Antibody mutations against a Planctomycetaceae carboxypeptidase regulatory-like domain-containing protein

The target is a carboxypeptidase regulatory-like domain-containing protein from Planctomycetaceae: MIHTLRCTILLTVTSLLAGCGSGDSVQLYQYSGTVTFEGQPVVYGQVEFLPDVEKGNDGPRGVAEIIDGKYDTSANGGRGFIGGAAILKITALKQRPPEVADETQEVPPVESICVAFPMEMSLEEKSTTIDLKIPVEADGYNGFKAQASSSRDP

The starting antibody Fv, numbered sequentially along each chain: VH: QVQLQQSGAEVKKPGESLKISCEASGYTSTDLFIGWVRQMPGKGLEWMGIILPEDSATRYSPPFQGQVTITADRSITTAYLEWSSLKASDTAMYYCARAEYYLGIDFMDPWGQGTLVTVSS VL: DIQMTQSPDSLAVSLGERATINCESSQTLYMVLVKRNRLAWYQQKPGQPPKLLISWAKRRESGVPDRFSGSGSGTSFTLTISSLQAEDVAVYYCQQDYDGLWTFGQGTRLEIK

Here is the predicted structure of the unmutated complex.
Amino acid sequence: MIHTLRCTILLTVTSLLAGCGSGDSVQLYQYSGTVTFEGQPVVYGQVEFLPDVEKGNDGPRGVAEIIDGKYDTSANGGRGFIGGAAILKITALKQRPPEVADETQEVPPVESICVAFPMEMSLEEKSTTIDLKIPVEADGYNGFKAQASSSRDP
Amino acid sequence: QVQLQQSGAEVKKPGESLKISCEASGYTSTDLFIGWVRQMPGKGLEWMGIILPEDSATRYSPPFQGQVTITADRSITTAYLEWSSLKASDTAMYYCARAEYYLGIDFMDPWGQGTLVTVSS
Amino acid sequence: DIQMTQSPDSLAVSLGERATINCESSQTLYMVLVKRNRLAWYQQKPGQPPKLLISWAKRRESGVPDRFSGSGSGTSFTLTISSLQAEDVAVYYCQQDYDGLWTFGQGTRLEIK
Repeated sequence: MIHTLRCTILLTVTSLLAGCGSGDSVQLYQYSGTVTFEGQPVVYGQVEFLPDVEKGNDGPRGVAEIIDGKYDTSANGGRGFIGGAAILKITALKQRPPEVADETQEVPPVESICVAFPMEMSLEEKSTTIDLKIPVEADGYNGFKAQASSSRDP
Repeated sequence: QVQLQQSGAEVKKPGESLKISCEASGYTSTDLFIGWVRQMPGKGLEWMGIILPEDSATRYSPPFQGQVTITADRSITTAYLEWSSLKASDTAMYYCARAEYYLGIDFMDPWGQGTLVTVSS
Repeated sequence: DIQMTQSPDSLAVSLGERATINCESSQTLYMVLVKRNRLAWYQQKPGQPPKLLISWAKRRESGVPDRFSGSGSGTSFTLTISSLQAEDVAVYYCQQDYDGLWTFGQGTRLEIK
């Protein structure tokens, strides 16, 4: 019942949001769903939505926080996306960072599952629910040292 | 506290090769990244690329890909910037700088003292 | 590729007066994950290497005088020197590290009027 109600609410809250568009107004769609790693909900993180320029897509980036295994680009602090060919970049943390009072303070230390792990996909050009499963090979990916995350001497 | 010591100034002719160095000391983290930044005379800062000396993983800024080679010697925690054939347009100040890792490669602090490279006939 | 544009290219400000330097990015630098902007300000005095002043758009680094402050969010950022001192004559650079491919603004030269 709670899952059904939340899915219905998410599907019925489809509105055009002016995200990080520049120049002409662009239509942004809202994406939501679950994020899991090895069958467990990701405690905290973010999903970025990048247009795949190598496949001819173009436009502003989308973003959503991952909170208790769920993300929603329409939630506070999020931005929708234009749809089409995309590269999703997933950052998944092992625990929520401590709250900080303001931006002038030091950023807290964090421990991650992965940082900016890329997943290619084609997104529908409408508001949609998409569940994300982070593959095991993403463990330790840090956006720079992909081979260090595999932990094997090649 | 991390310190970066760069090799001394160089005066070269076009067509010559060159390898300049940046030695890091006083660090405690294995995620010590060393970046290279060019500053042409009277111009701004240009990021050239970055290396993790521990495993020699490198990334280049697109304009510098294939124009220079960034390498490291893990045993002495030293990064190198190398040209196979210098041009007069390579005349510049070259800085190295340390970057930390925090959900990506973070800001540059500290910076080396700079290596002035002069290429003239 | 995230482009960084500073304004003005140069400015002259009287001692004790307020200096303001602006930086614009072609895309947002706000990182939802940490609720911070991945933007830094550097000071380069004549004949010296750059020095990191401000990280995360607003965080003053250790040893930096409190007359320096950073503000802004998203695509628009400002460095403010509340009361200009003679030793503040320098070129100031903004820099983004959001995309893993760092870019600097073109620099702003600050002089005493």

All structures here are modeled, and every outcome is a prediction drawn from the computed interface, not a measurement.

The first variant is light-chain T28R in CDR-L1, where threonine only grazes target Arg79. It ranks worse. Arginine merely brushes target Val63, while light-chain salt bridges to target Glu65 and Arg61 disappear, suggesting that it disturbs its neighbors.

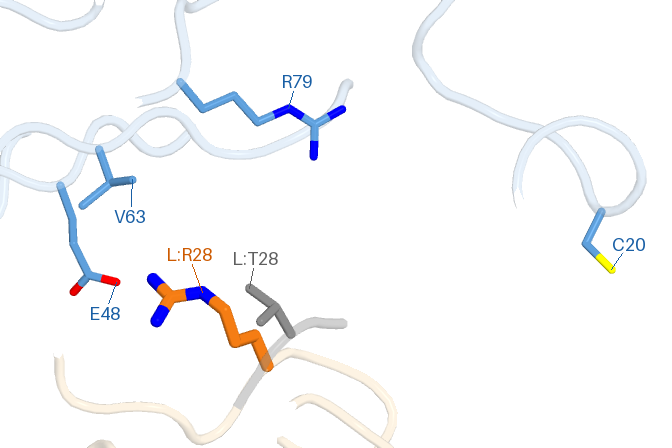
Light-chain T28R, with the old side chain gray, the new one orange, and target residues including Val63 and Arg79 blue. In every panel, a dashed line is a polar contact in that particular model; the discussion ignores those that don't recur across predictions.

Light-chain K35R replaces a CDR-L1 lysine salt-bridged to target Glu65. The ranking hardly moves, and lysine stays. Arginine keeps the bridge but lies near the like charge of target Arg96, offering no evident advantage.

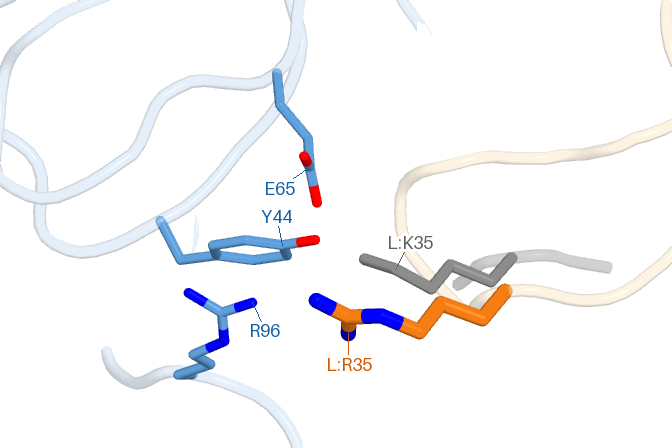
Light-chain K35R with target Tyr44, Glu65 and Arg96.

Heavy-chain L103F enlarges a CDR-H3 leucine resting on target Val110. The variant underperforms in silico. Phenylalanine finds no stable contact, the pose shifts, and heavy-chain Tyr102 loses target Pro108. The ring probably fits this space poorly.

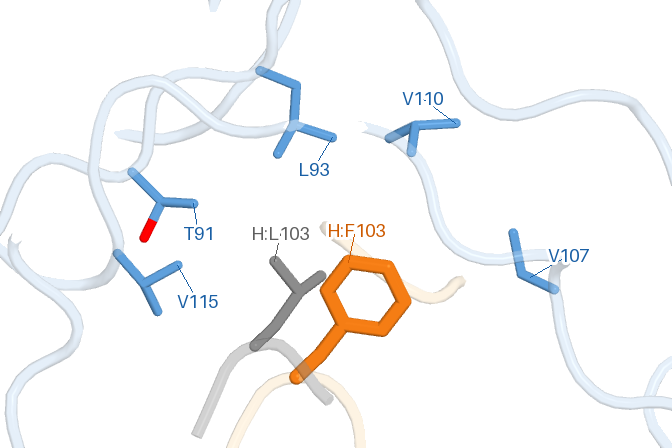
Heavy-chain L103F with target Leu93, Val110 and Val115.

Heavy-chain Y102I + light-chain R36L changes two residues facing one target loop. Tyrosine lies against target Val107, Pro108 and Val110 and hydrogen-bonds to the Pro108 backbone; arginine touches target Glu103 and Val107 and bonds to the Gln105 backbone. The pair ranks far worse. No reliable pose emerges, so blaming the loss of hydrogen-bonding side chains is only an inference.

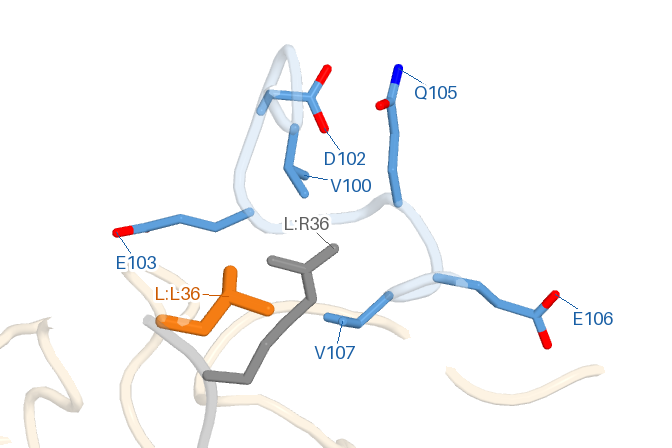
Light-chain R36L with target Glu103, Gln105 and Val107.

Light-chain V32I adds a carbon to a CDR-L1 valine touching target Val63 and Glu65. It outperforms the start in silico and becomes the parent sequence. Isoleucine keeps Glu65 and reaches target Gln46 and Gly77, plausibly filling the space better.

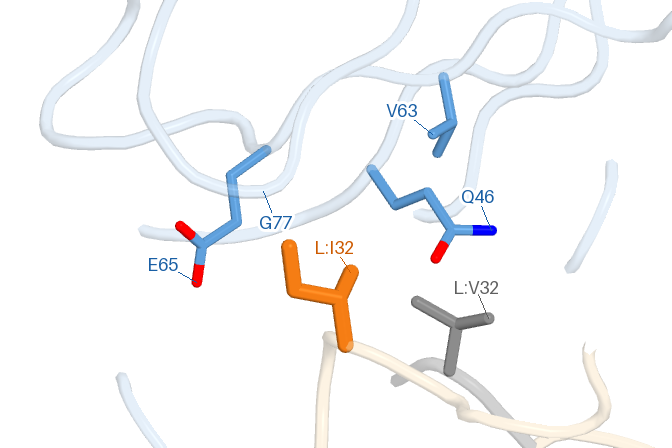
Light-chain V32I with target Gln46, Val63, Glu65 and Gly77.

Heavy-chain A57G removes a CDR-H2 methyl group lying against target Phe144. Predicted binding is about the same, and alanine stays. Glycine scarcely reaches the ring, so this contact appears dispensable.

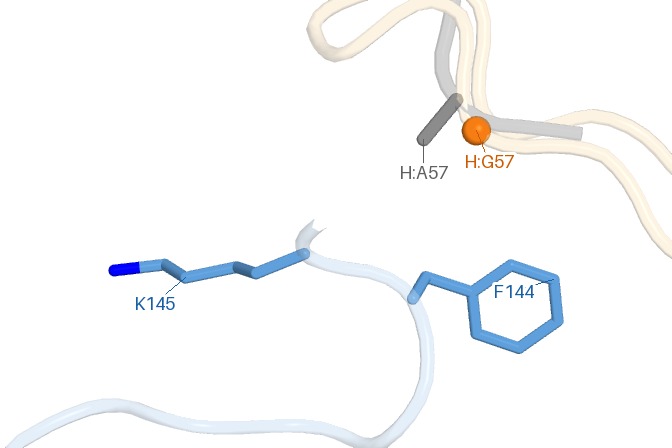
Heavy-chain A57G with target Phe144 and Lys145.

Heavy-chain A57G + light-chain L33A also trims a CDR-L1 leucine covering target Tyr44, Gly45, Gln46 and Thr91. The variant ranks about level with the parent sequence and is not kept. In a shifted pose, glycine leaves the target and the new alanine's backbone hydrogen-bonds to target Gln46. Lost bonds to target Asn142 and Glu65 may offset that gain.

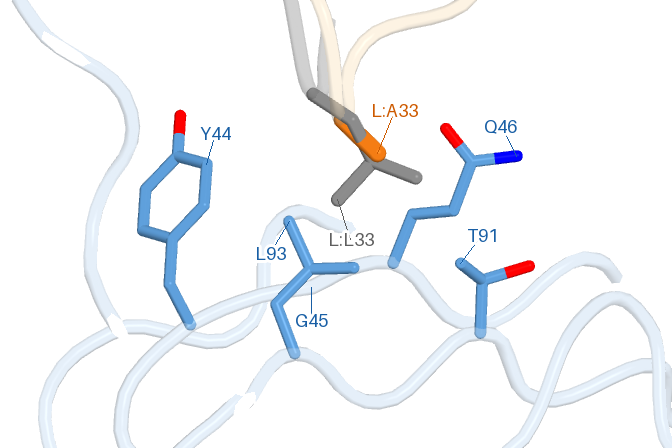
Light-chain L33A with target Tyr44, Gly45, Gln46 and Thr91.

Heavy-chain Y102F takes the hydroxyl from the tyrosine bonded to the target's Pro108 backbone. This is predicted to diminish binding. Phenylalanine touches target Val107 and Pro109 but cannot make the bond, and its neighbors lose a bond to target Asn142 and contact with Val110. The hydroxyl likely helps position CDR-H3.

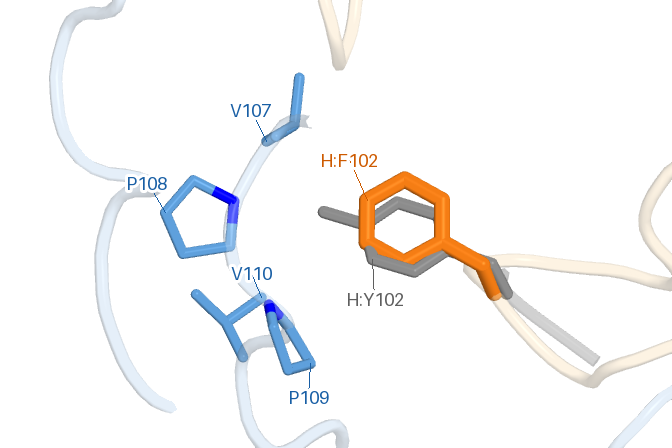
Heavy-chain Y102F with target Val107 through Val110.

Heavy-chain Y102L + light-chain R36N replaces the tyrosine and arginine that share target Val107. The result is far inferior by the score. Leucine only skims target Glu106, and asparagine retains just target Glu103. Both shorter residues let go of Val107, though their shares of the penalty cannot be separated.

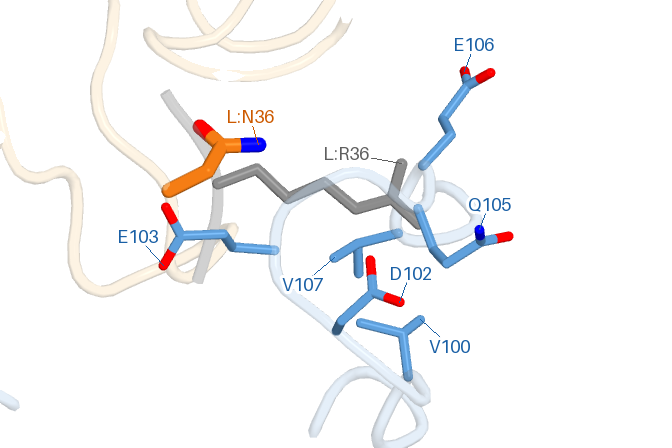
Light-chain R36N with target Glu103, Glu106 and Val107.

Heavy-chain Y102N + light-chain I32V exchanges the same tyrosine and reverts the isoleucine touching target Gln46, Glu65 and Gly77. It ranks about the same, leaving the parent sequence in place. Valine returns to target Val63 and Glu65, while asparagine hydrogen-bonds to the target's Val107 backbone. A bond to this loop may matter more than an aromatic ring, although the paired mutation clouds the comparison.

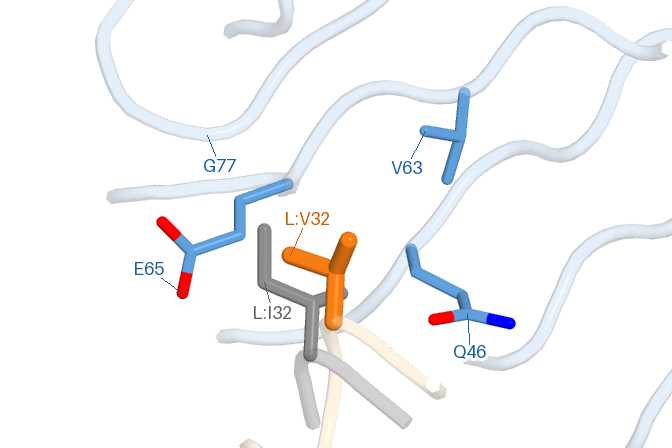
Light-chain I32V with target Gln46, Val63, Glu65 and Gly77.

Light-chain L33A + G100N shortens the leucine over target Tyr44 to Gln46 and replaces a CDR-L3 glycine with no lasting contact. The variant ranks better, and both mutations carry forward. Asparagine meets target Phe144, the backbones of light-chain Ile32 and Ala33 bond to target Gln46, and heavy-chain Leu103 reaches target Leu93. CDR-L1 may sit closer as CDR-L3 adds contact, but neither mutation is tested alone.

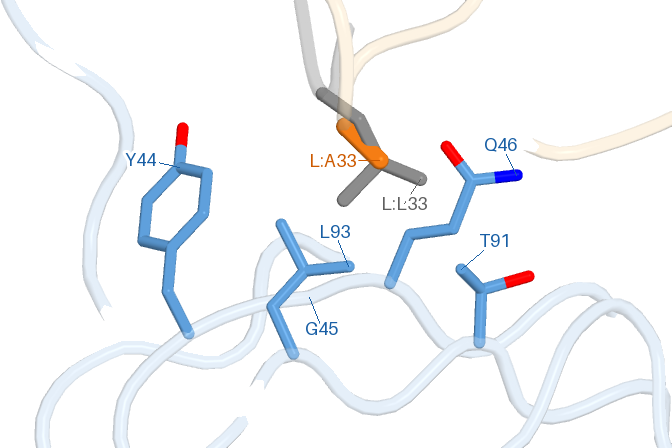
Light-chain L33A with target Tyr44, Gln46 and Leu93.

Heavy-chain Y101N + light-chain R36Q alters a CDR-H3 tyrosine on target Val115 and Asn142, along with the arginine now bonded to the backbone of target Glu103, Gln105 and Glu106. It underperforms sharply in silico. Asparagine hardly reaches Asn142, and glutamine keeps only target Val107. Loosening two target loops at once probably explains the drop.

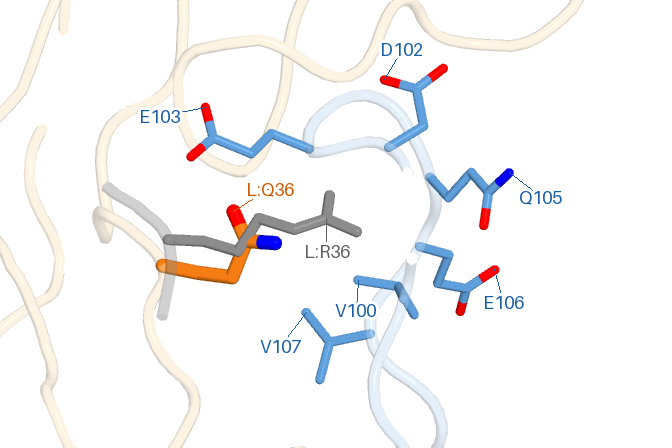
Light-chain R36Q with target Glu103, Gln105, Glu106 and Val107.

Light-chain K35Y replaces the lysine that now bonds to target Tyr44 as well as Glu65. It ranks worse. Tyrosine hydrogen-bonds to target Tyr44, Arg96 and the Pro97 backbone, but the salt bridge goes, as do contacts elsewhere with target Val110 and Phe144. The new bonds apparently do not repay those losses.

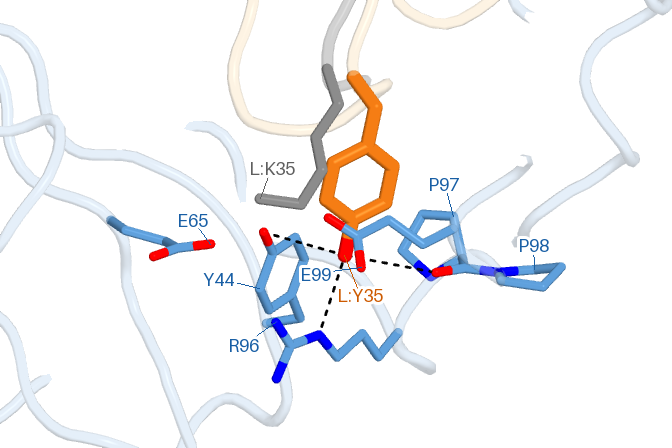
Light-chain K35Y with target Tyr44, Glu65, Arg96 and Pro97.

Heavy-chain A57G removes the methyl beside target Phe144 from the current parent sequence. The ranking is essentially unchanged, and the mutation is dropped. Glycine grazes the ring and light-chain Asn100 loses contact with it, suggesting that neither contact is essential.

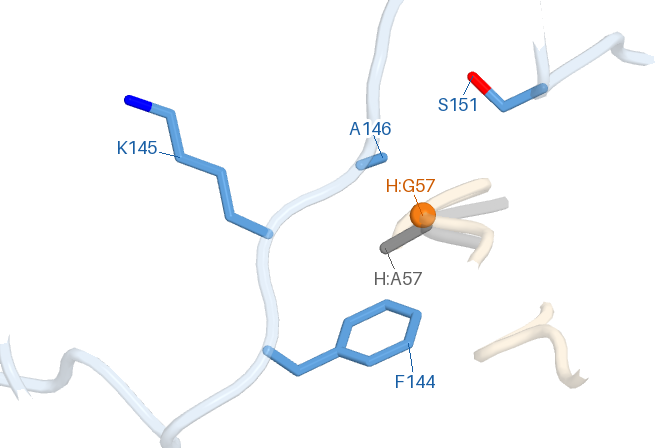
Heavy-chain A57G with target Phe144, Lys145 and Ala146.

Light-chain V34I + D97Y changes CDR-L1 and CDR-L3 residues that make no consistent target contact. Superior by the score, it becomes the parent sequence. Neither new residue engages the target steadily, though light-chain Ile32 trades target Val63 for Gly77. The contacts do not explain the gain.

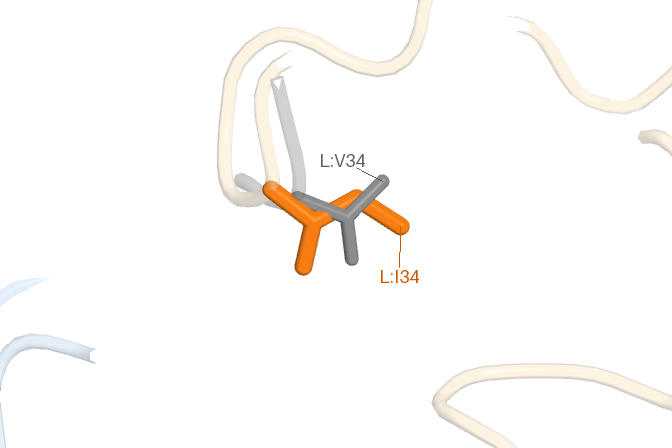
Light-chain V34I, with no target residue near enough to draw.

Light-chain I32M + K58T replaces the isoleucine on target Gln46, Glu65 and Gly77 and a CDR-L2 lysine salt-bridged to target Glu103. The pair is predicted to diminish binding. Methionine keeps the backbone bond to Gln46 but shifts its packing toward target Val63 and Ala64, while threonine scarcely reaches Glu103. The lost bridge is a plausible cause, though methionine may contribute.

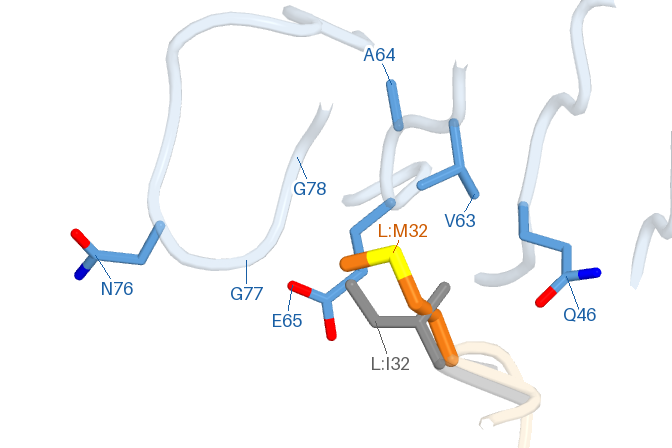
Light-chain I32M with target Gln46, Val63, Ala64 and Glu65.

Heavy-chain F33V + light-chain R36N shrinks a CDR-H1 ring lying against target Phe144 and the arginine bonded to the backbone of target Glu103 and Gln105. It ranks worse. Neither replacement holds a target contact, probably for lack of reach, and a new contact between heavy-chain Leu52 and target Phe144 does not appear to compensate.

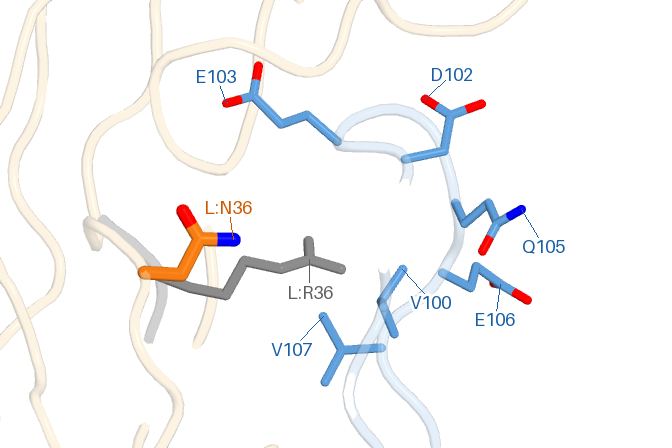
Light-chain R36N with target Glu103, Gln105 and Val107.

The best design carries light-chain V32I + L33A + V34I + D97Y + G100N, ranks far better than the start, and has a confidently predicted interface: VH: QVQLQQSGAEVKKPGESLKISCEASGYTSTDLFIGWVRQMPGKGLEWMGIILPEDSATRYSPPFQGQVTITADRSITTAYLEWSSLKASDTAMYYCARAEYYLGIDFMDPWGQGTLVTVSS VL: DIQMTQSPDSLAVSLGERATINCESSQTLYMIAIKRNRLAWYQQKPGQPPKLLISWAKRRESGVPDRFSGSGSGTSFTLTISSLQAEDVAVYYCQQYYDNLWTFGQGTRLEIK

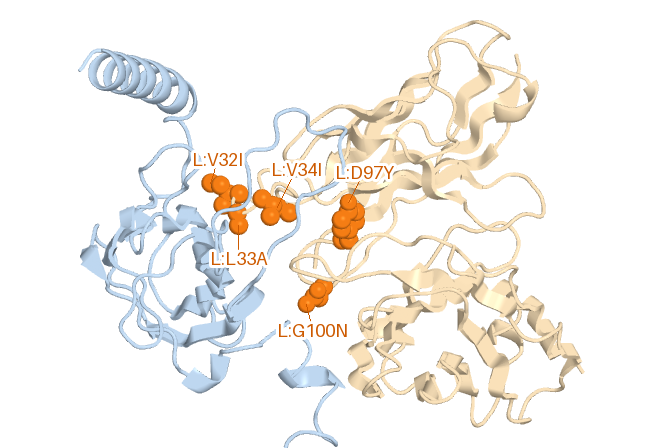
The final complex, with the target pale blue, the binder pale orange, and side chains that differ from the start as orange spheres.

The predictions favor hydrogen bonds to the backbone of the target loop spanning Glu103 to Val110. Light-chain Arg36 and heavy-chain Tyr102 supply them, with heavy-chain Leu103 packing alongside. Every variant replacing that arginine ranks worse, although each includes a second mutation. Around target Phe144 and Asn142, the favored design keeps hydrophobic heavy-chain Phe33, Ile50 and Ile105, plus hydrogen bonds from heavy-chain Tyr101 and light-chain Asn100.

On the target strands, the predictions favor light-chain Ile32 and, together with Asn100, a small Ala33 whose backbone bonds to target Gln46. The preferred charge pairs join light-chain Lys35, Lys58 and Asp99 to target Glu65, Glu103 and Arg61, respectively. Light-chain Ile34 and Tyr97 help as a pair for unclear reasons, while heavy-chain position 57 accepts alanine or glycine. The predictions disfavor arginine at light-chain 28, tyrosine at light-chain 35, shorter residues at light-chain 36, phenylalanine at heavy-chain 103, and side chains unable to hydrogen-bond at heavy-chain 102.